# Shaping an antibody against a carboxymuconolactone decarboxylase-like protein

The surface this antibody Fv covers is mostly helical, with hydrophobic side chains among polar and charged ones. It belongs to a carboxymuconolactone decarboxylase-like domain-containing protein from Eubacteriales.

Target: MNKINPFMFLKQEAPEVSDAFNNLLSAIGTKGTLDDKTRQLIFIGIKSSQGDIPAVIGHVPMAKQAGATREEIRDTIIMTLAISGTQGVSSCLVPAMECFDNLS

Starting Fv: VH: EVQLVQSGAEVKKPGESLKISCKGSGYFFWMLIFAWVRQMPGKGLEWMGMILPSSDRARYSPSFQGQVTISADKSITTAYLQWSSLKASDTAMYYCARPGAFLPFPLEYWGQGTLVTVSS VL: DIVMTQTPLSSPVTLGQPASISCRSSQSLEYYKGLILLSWLQQRPGQPPRLLIYKVSDRASGVPDRFSGSGAGTDFTLKISRVEAEDVGVYYCMQDFLMRPTFGGGTKVEIK

Predicted complex (target, then binder):
Amino acid sequence: MNKINPFMFLKQEAPEVSDAFNNLLSAIGTKGTLDDKTRQLIFIGIKSSQGDIPAVIGHVPMAKQAGATREEIRDTIIMTLAISGTQGVSSCLVPAMECFDNLS
Amino acid sequence: EVQLVQSGAEVKKPGESLKISCKGSGYFFWMLIFAWVRQMPGKGLEWMGMILPSSDRARYSPSFQGQVTISADKSITTAYLQWSSLKASDTAMYYCARPGAFLPFPLEYWGQGTLVTVSS
Amino acid sequence: DIVMTQTPLSSPVTLGQPASISCRSSQSLEYYKGLILLSWLQQRPGQPPRLLIYKVSDRASGVPDRFSGSGAGTDFTLKISRVEAEDVGVYYCMQDFLMRPTFGGGTKVEIK
Repeated sequence: MNKINPFMFLKQEAPEVSDAFNNLLSAIGTKGTLDDKTRQLIFIGIKSSQGDIPAVIGHVPMAKQAGATREEIRDTIIMTLAISGTQGVSSCLVPAMECFDNLS
Repeated sequence: EVQLVQSGAEVKKPGESLKISCKGSGYFFWMLIFAWVRQMPGKGLEWMGMILPSSDRARYSPSFQGQVTISADKSITTAYLQWSSLKASDTAMYYCARPGAFLPFPLEYWGQGTLVTVSS
Repeated sequence: DIVMTQTPLSSPVTLGQPASISCRSSQSLEYYKGLILLSWLQQRPGQPPRLLIYKVSDRASGVPDRFSGSGAGTDFTLKISRVEAEDVGVYYCMQDFLMRPTFGGGTKVEIK
């Protein structure tokens, strides 16, 4: 019984759908005008508001590599309070800041 | 289909410069990361560093800091690994790799490798 | 960097018999509660590495279920329940925490 990444499983179960989805993602990634830092902070904001801790802390290093400061990541998560209730702060703020602080 | 295509094998002399490439297809929006991995003849795998193609920011393993330059051209989704002055000890197979869909782990996709031979 | 220590160096195996490969990390690979960033790569002769197992026990797409991963803490195991001719190659454990991968020294699996 496979415990699989859902998108690897999508590739297995519906390869034509998976390929179309990957083509869409590629077009978004290469065509957009947003720089990598902005894209990473947007991603962190969205996933924080959903309480998706693994996605948030997986992308903190990418945001830092793209030039995001500790404060920019912190404030991105804090901003979700104004929009999406407390889930982003209650679930994601501490793990995200700890992740950032453990990076060299 | 996601694919990483590397430039062809190189035969060089010590002291020469070299720039090898890795072109990705099927890039994901937030997964524009390339990693470089060295495999010396008969040896295991060593992570050299990584770059986001849309950024001029490379991150290096301590063993490779100052030894190579990792760069990218975001307009053609290509990453590069380059030496200003090759040594015989740079003889190795070089792989590029990248993570999958939404997370920076695991390194899921691997290029075919570029054999670099440096001989006097 | 996190040191990955892999044993054995070589594992000659009779066709159809099991193989077991061990990997020990110098520190915990738990990135977040319940998320352990330990992967296994397979490198067949003359080929690039390919992802076999991730998150300790999750098989990558297309990997047969004769491959299984297990482990906790700092100790991890890859098992091949019945070795086939196509399984010949070198197997590496890998940790890829925070985009700073390190690799075990490799285990050569070969048919005796």

All structures and binding effects here are computed, not measured. Binder residues carry HC (heavy chain) or LC (light chain), and all others are the target's. Numbering is sequential along each chain. Each variant is built on, and compared with, the parent: the best design so far.

## 1. HC Phe29 to Leu, HC Pro104 to Leu

Is this variant worth synthesizing if we want tighter binding?

Result: No, it is predicted to bind worse. In the parent, HC Phe29 rests on target Ile28 and Gly29, and HC Pro104 on Gly58 and Met62. The variant cannot be placed reliably. Losing either the aromatic ring or proline's rigidity could be responsible.

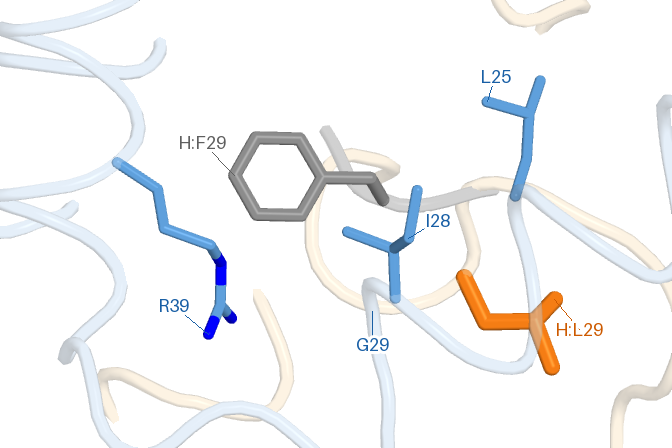
HC Phe29 to Leu, overlaid on the parent's pose, with the old side chain gray, the new orange, and target Leu25, Ile28, Gly29 and Arg39 blue. Here and below, any dashes link polar atoms that lie close in one sampled model; the text counts only contacts that most of the models share.

## 2. HC Arg59 to Tyr, LC Tyr31 to Ser

What happens to binding with these swaps?

Result: Predicted binding deteriorates. HC Arg59 only grazes target Gln65 and Ser104, and LC Tyr31 brushes Ile57. Such light contacts do not explain the loss, and the variant has no dependable pose.

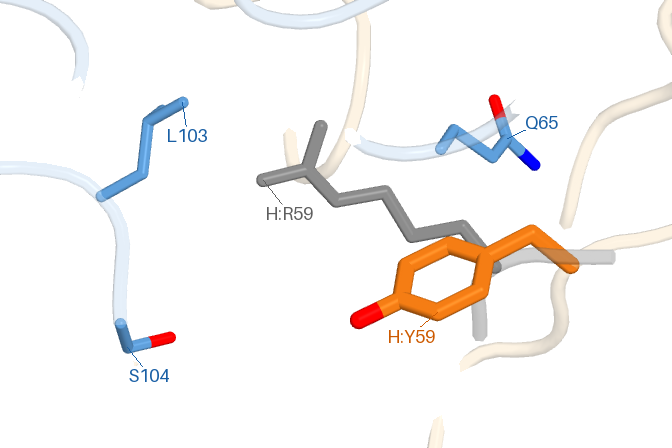
HC Arg59 to Tyr, beside target Gln65, Leu103 and Ser104.

## 3. HC Phe29 to Leu, HC Ser55 to Phe

Does this pair damage binding?

Result: It does; modelled binding suffers, and the pose is uncertain. The ring against target Ile28 and Gly29 goes again, while a bulky one replaces a serine skimming Asp36 and Gln65. That polar neighbourhood may suit phenylalanine poorly.

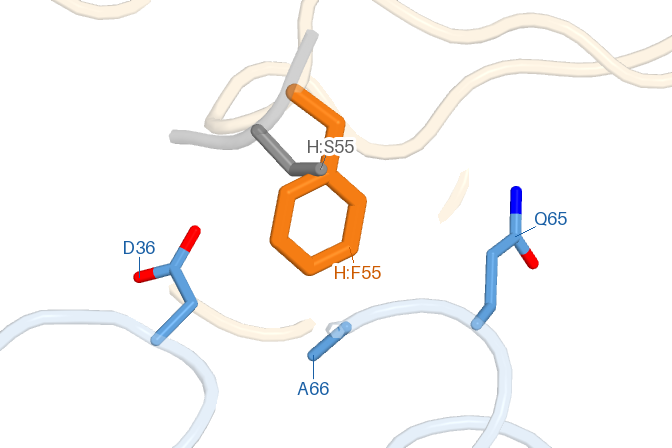
HC Ser55 to Phe, near target Asp36, Gln65 and Ala66.

## 4. HC Phe29 to Ile, HC Pro104 to Tyr

What would you expect these swaps to do to binding strength?

Result: They are predicted to weaken it. No trustworthy pose emerges. Branched isoleucine may fit poorly over target Gly29, or tyrosine may crowd Gly58 and Met62. Each replacement of HC Phe29 so far loses, but always alongside another swap.

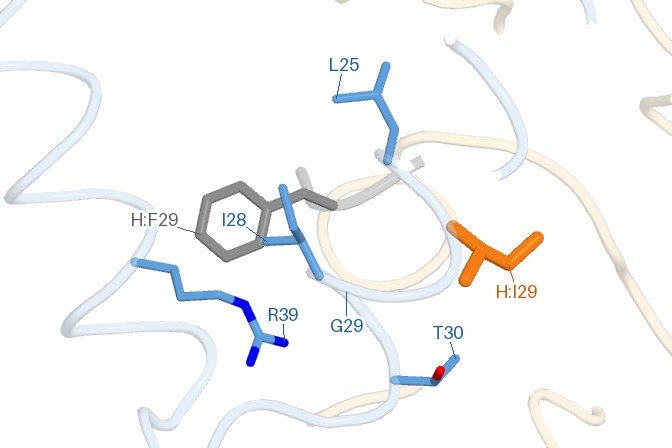
HC Phe29 to Ile, overlaid on the parent's pose, with target Leu25, Ile28, Gly29 and Arg39.

## 5. HC Pro104 to Asp, LC Leu98 to Ile

Would you make this variant to gain affinity?

Result: No, its expected affinity is lower, and the starting design remains the parent. LC Leu98 touches target Leu103, and isoleucine is a conservative substitute. Putting a charge where proline meets Gly58 and Met62 seems costlier, though no reliable pose confirms this.

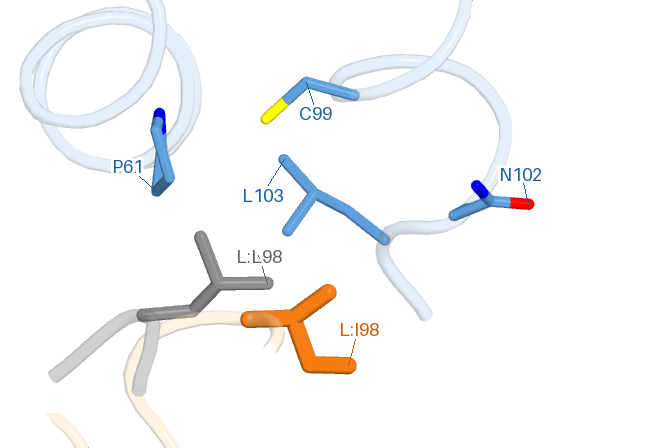
LC Leu98 to Ile, with target Pro61, Cys99, Asn102 and Leu103.

## 6. HC Met31 to Trp, LC Leu98 to Asp

How does binding respond to this pair?

Result: Predicted binding improves, and this becomes the parent. Where HC Met31 touches target Met62, tryptophan reaches Leu25, Phe43 and His59, plausible partners for a broad aromatic ring. LC Asp98 keeps the contact with Leu103.

Nearby, HC Tyr27 gains hydrogen bonds to Ser18 and the Phe7 backbone, and the HC Phe28 backbone bonds to Asn22, while HC Leu52 leaves Gln65. Tryptophan is the tempting explanation, but neither swap is tested alone.

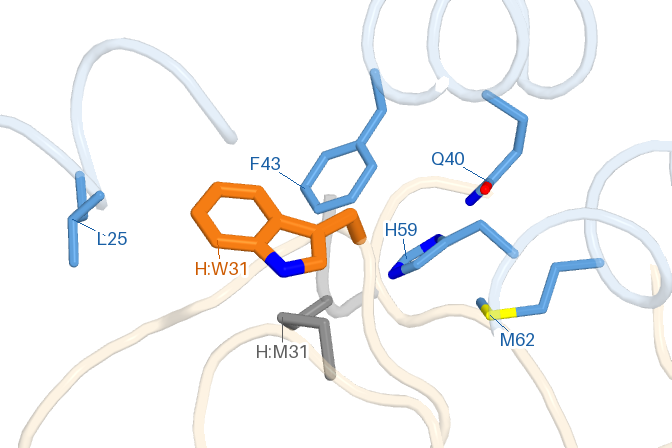
HC Met31 to Trp, among target Leu25, Gln40, Phe43, His59 and Met62.

## 7. HC Tyr27 to Ser, LC Asp98 to Asn

Is binding harmed here?

Result: It is, by prediction. HC Tyr27 lies against target Phe7, Phe21, Asn22 and Leu25, besides making its hydrogen bonds; serine scarcely reaches Asn22 and Ser26. The pose shifts and HC Phe28 loses contacts, while LC Asn98 still meets Leu103. Either swap could contribute.

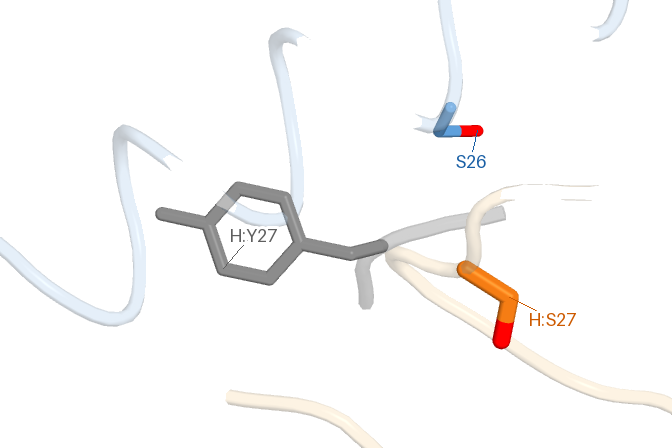
HC Tyr27 to Ser near target Ser26, with the parent overlaid on the new pose.

## 8. HC Tyr27 to Leu

What, if anything, should this swap do to affinity?

Result: Probably nothing; computed binding is about level, so the parent stays. Leucine gives up tyrosine's hydrogen bonds but still covers target Phe7, Phe21 and Asn22. Those bonds may be dispensable, or offset by new contacts such as HC Ile76 against Gly29.

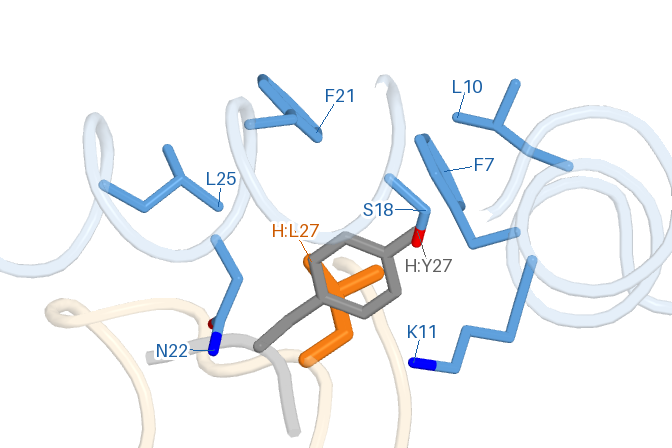
HC Tyr27 to Leu, with target Phe7, Ser18, Phe21, Asn22 and Leu25.

## 9. HC Tyr27 to Asp, HC Trp30 to Tyr

Is this one worth making for a tighter grip?

Result: Probably not; predicted binding looks unchanged, and neither swap is kept. HC Asp27 hardly reaches target Asn22. HC Tyr30 retains tryptophan's contact with Arg39 but loses Ile28 and Gly29. The pose shifts, bringing LC Tyr32 onto Cys99 and LC Phe97 onto Asn102, perhaps in compensation. A large side chain at HC position 27 is apparently not essential.

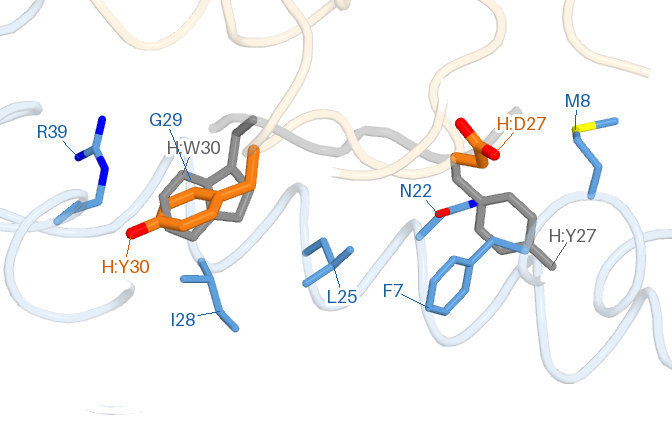
HC Tyr27 to Asp and HC Trp30 to Tyr, with target Phe7, Asn22, Ile28, Gly29 and Arg39.

## 10. HC Phe28 to Ser, LC Tyr32 to Leu

What becomes of binding with these replacements?

Result: It is expected to deteriorate. HC Phe28 covers target Ser26 and Gly29, and LC Tyr32 meets Ile53. Serine could keep the backbone bond to Asn22, so lost ring packing is a likelier cause, but the variant's pose is unresolved.

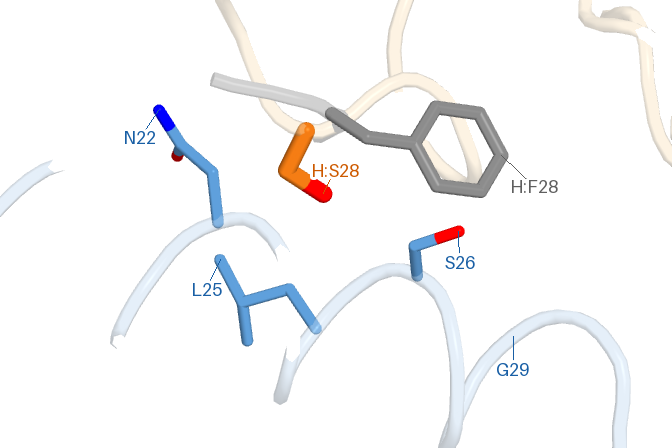
HC Phe28 to Ser, beside target Asn22, Leu25, Ser26 and Gly29.

## 11. HC Arg57 to Leu, LC Tyr32 to Ile

Do these swaps damage binding?

Result: They don't; modelled binding is stable, and the parent stays. HC Leu57 rests against target Ala66, replacing arginine's hydrogen bond to that backbone. LC Ile32 exchanges Ile53 for Ile57, Pro95, Glu98 and Cys99. As the pose shifts, HC Tyr27 loses its hydrogen bonds, so gains and losses may cancel.

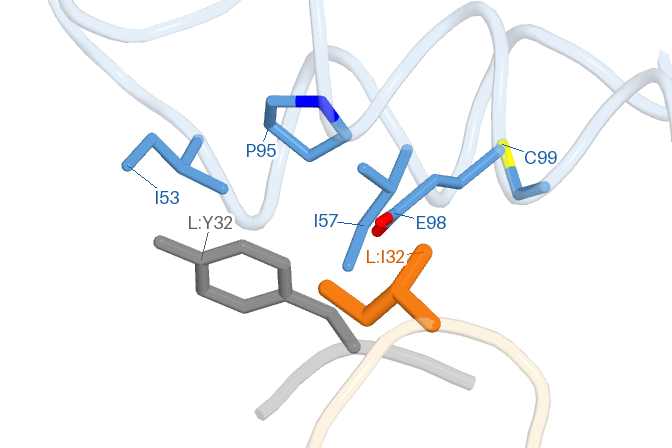
LC Tyr32 to Ile, among target Ile53, Ile57, Pro95, Glu98 and Cys99.

## 12. HC Ala58 to Thr

What effect on binding would you expect?

Result: The swap is predicted to strengthen it and is carried forward. Neither side chain steadily touches the target, so direct contacts do not explain this. Branched threonine may reposition its loop. The pose does shift: HC Trp30 trades Ile28 for Gln40 and Phe43, HC Ser55 meets Asp36, and HC Trp31 leaves Leu25.

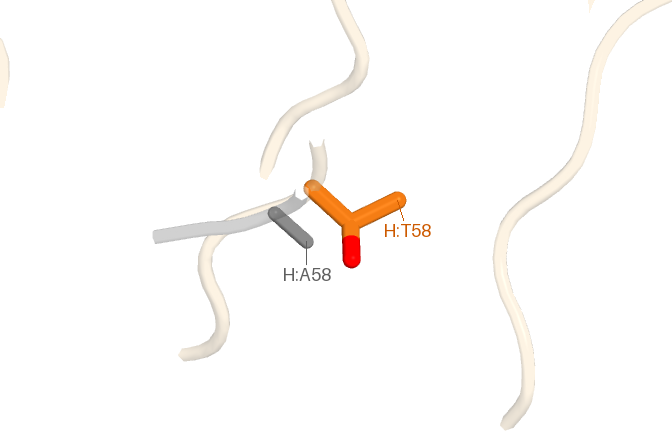
HC Ala58 to Thr, with no target residue close enough to draw.

## 13. HC Ser54 to Thr, HC Arg57 to Lys

Does this variant merit synthesis for tighter binding?

Result: No, it is expected to bind worse. In the current parent, HC Arg57 forms a salt bridge with target Asp36 and leans on Ala66. Lysine keeps the charge but only brushes Gln65 and Ala66. HC Thr54 engages more than serine, touching Gly29 and hydrogen-bonding to Asp36, yet this may not repay the lost bridge.

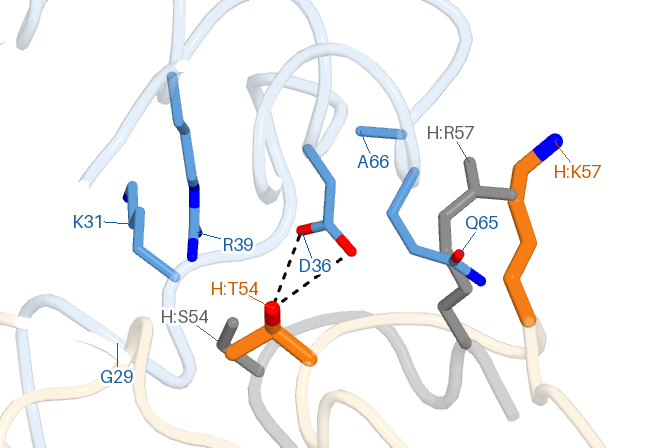
HC Arg57 to Lys and HC Ser54 to Thr, with target Gly29, Asp36, Arg39, Gln65 and Ala66.

## 14. HC Phe102 to Gly

What happens to binding when the antibody carries this swap?

Result: Computed binding deteriorates. The backbone hydrogen bond to target His59 survives, but the ring against Phe7 is gone. The pose moves, and HC Tyr27 loses Phe21, Leu25 and its bond to Phe7. Aromatic packing probably steadies this region, though glycine's flexibility may also cost something.

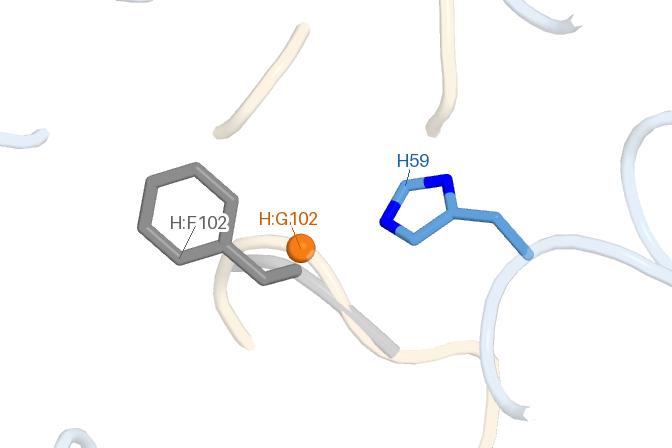
HC Phe102 to Gly near target His59, with the parent overlaid on the new pose.

## 15. HC Trp30 to Thr, LC Met99 to Val

Will this pair hurt binding?

Result: Yes, predicted binding suffers severely. HC Trp30 spans target Arg39, Gln40 and Phe43, while LC Met99 lies on Pro61 and Met62. The shorter, branched replacements probably cannot reach as far. No credible pose is found, and the two effects cannot be separated.

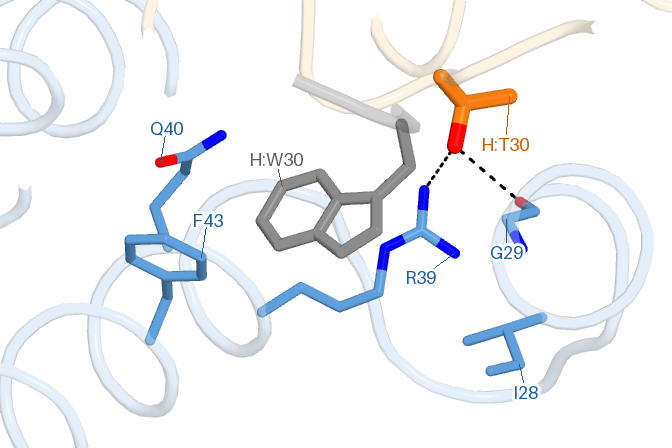
HC Trp30 to Thr, with target Ile28, Gly29, Arg39, Gln40 and Phe43.

## 16. HC Ala101 to Glu, LC Tyr31 to Leu

What should these swaps do to binding strength?

Result: They are predicted to raise it, and both are kept. HC Ala101 has no steady contact, whereas the longer glutamate hydrogen-bonds to target Asn5. LC Leu31 gives up tyrosine's hold on Ile57 but retains Pro61, Cys99, Leu103 and its backbone bond to Asn102. Elsewhere, HC Phe29 gains Phe7, and HC Ser55 now hydrogen-bonds to Asp36. The added polar bonds may help, but neither swap can claim the credit alone.

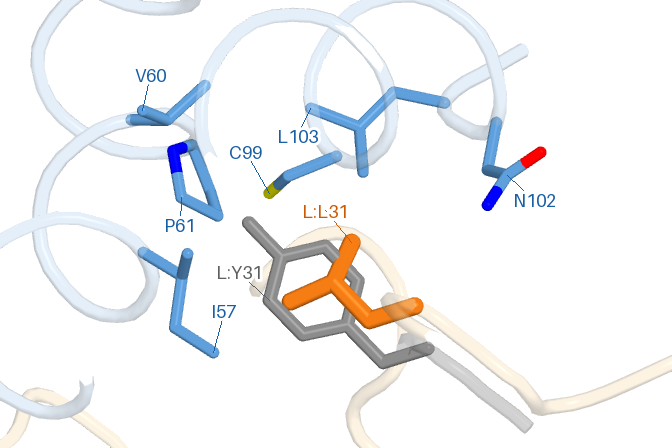
LC Tyr31 to Leu, among target Ile57, Pro61, Cys99, Asn102 and Leu103.

## What does this target want?

Variant 16 is the best overall, combining HC Met31 to Trp, HC Ala58 to Thr, HC Ala101 to Glu, LC Tyr31 to Leu and LC Leu98 to Asp. It is predicted to bind far better than the start, with moderate confidence in the modelled interface.

Final Fv: VH: EVQLVQSGAEVKKPGESLKISCKGSGYFFWWLIFAWVRQMPGKGLEWMGMILPSSDRTRYSPSFQGQVTISADKSITTAYLQWSSLKASDTAMYYCARPGEFLPFPLEYWGQGTLVTVSS VL: DIVMTQTPLSSPVTLGQPASISCRSSQSLELYKGLILLSWLQQRPGQPPRLLIYKVSDRASGVPDRFSGSGAGTDFTLKISRVEAEDVGVYYCMQDFDMRPTFGGGTKVEIK

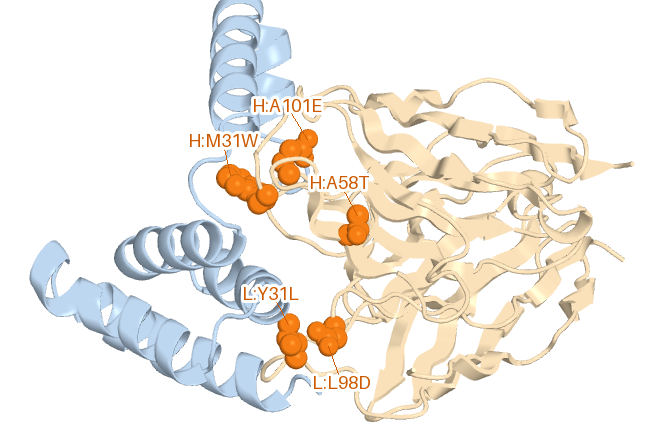
The final complex, with the target pale blue, the binder pale orange and the changed side chains as orange spheres.

The predictions favor an aromatic core: HC Trp30 and HC Trp31 around target Phe43, and HC Phe29 and HC Phe102 against Phe7. Beside it, nonpolar HC Pro104, LC Met99 and LC Leu31 cover the patch around Pro61 and Met62. Of these, only HC Phe102 is tested alone.

Around that core, the favored design has polar side chains with enough reach, HC Arg57 for Asp36 and HC Glu101 for Asn5, while HC Thr58 seems to help indirectly. HC position 27 is more forgiving, accepting leucine and, in one pairing, aspartate.

The predictions discourage stripping the ring from HC Phe102. With the caution owed to paired swaps, they also argue against removing rings at HC positions 28 to 30, replacing HC Pro104, shortening LC Met99, or assuming that lysine can stand in for HC Arg57.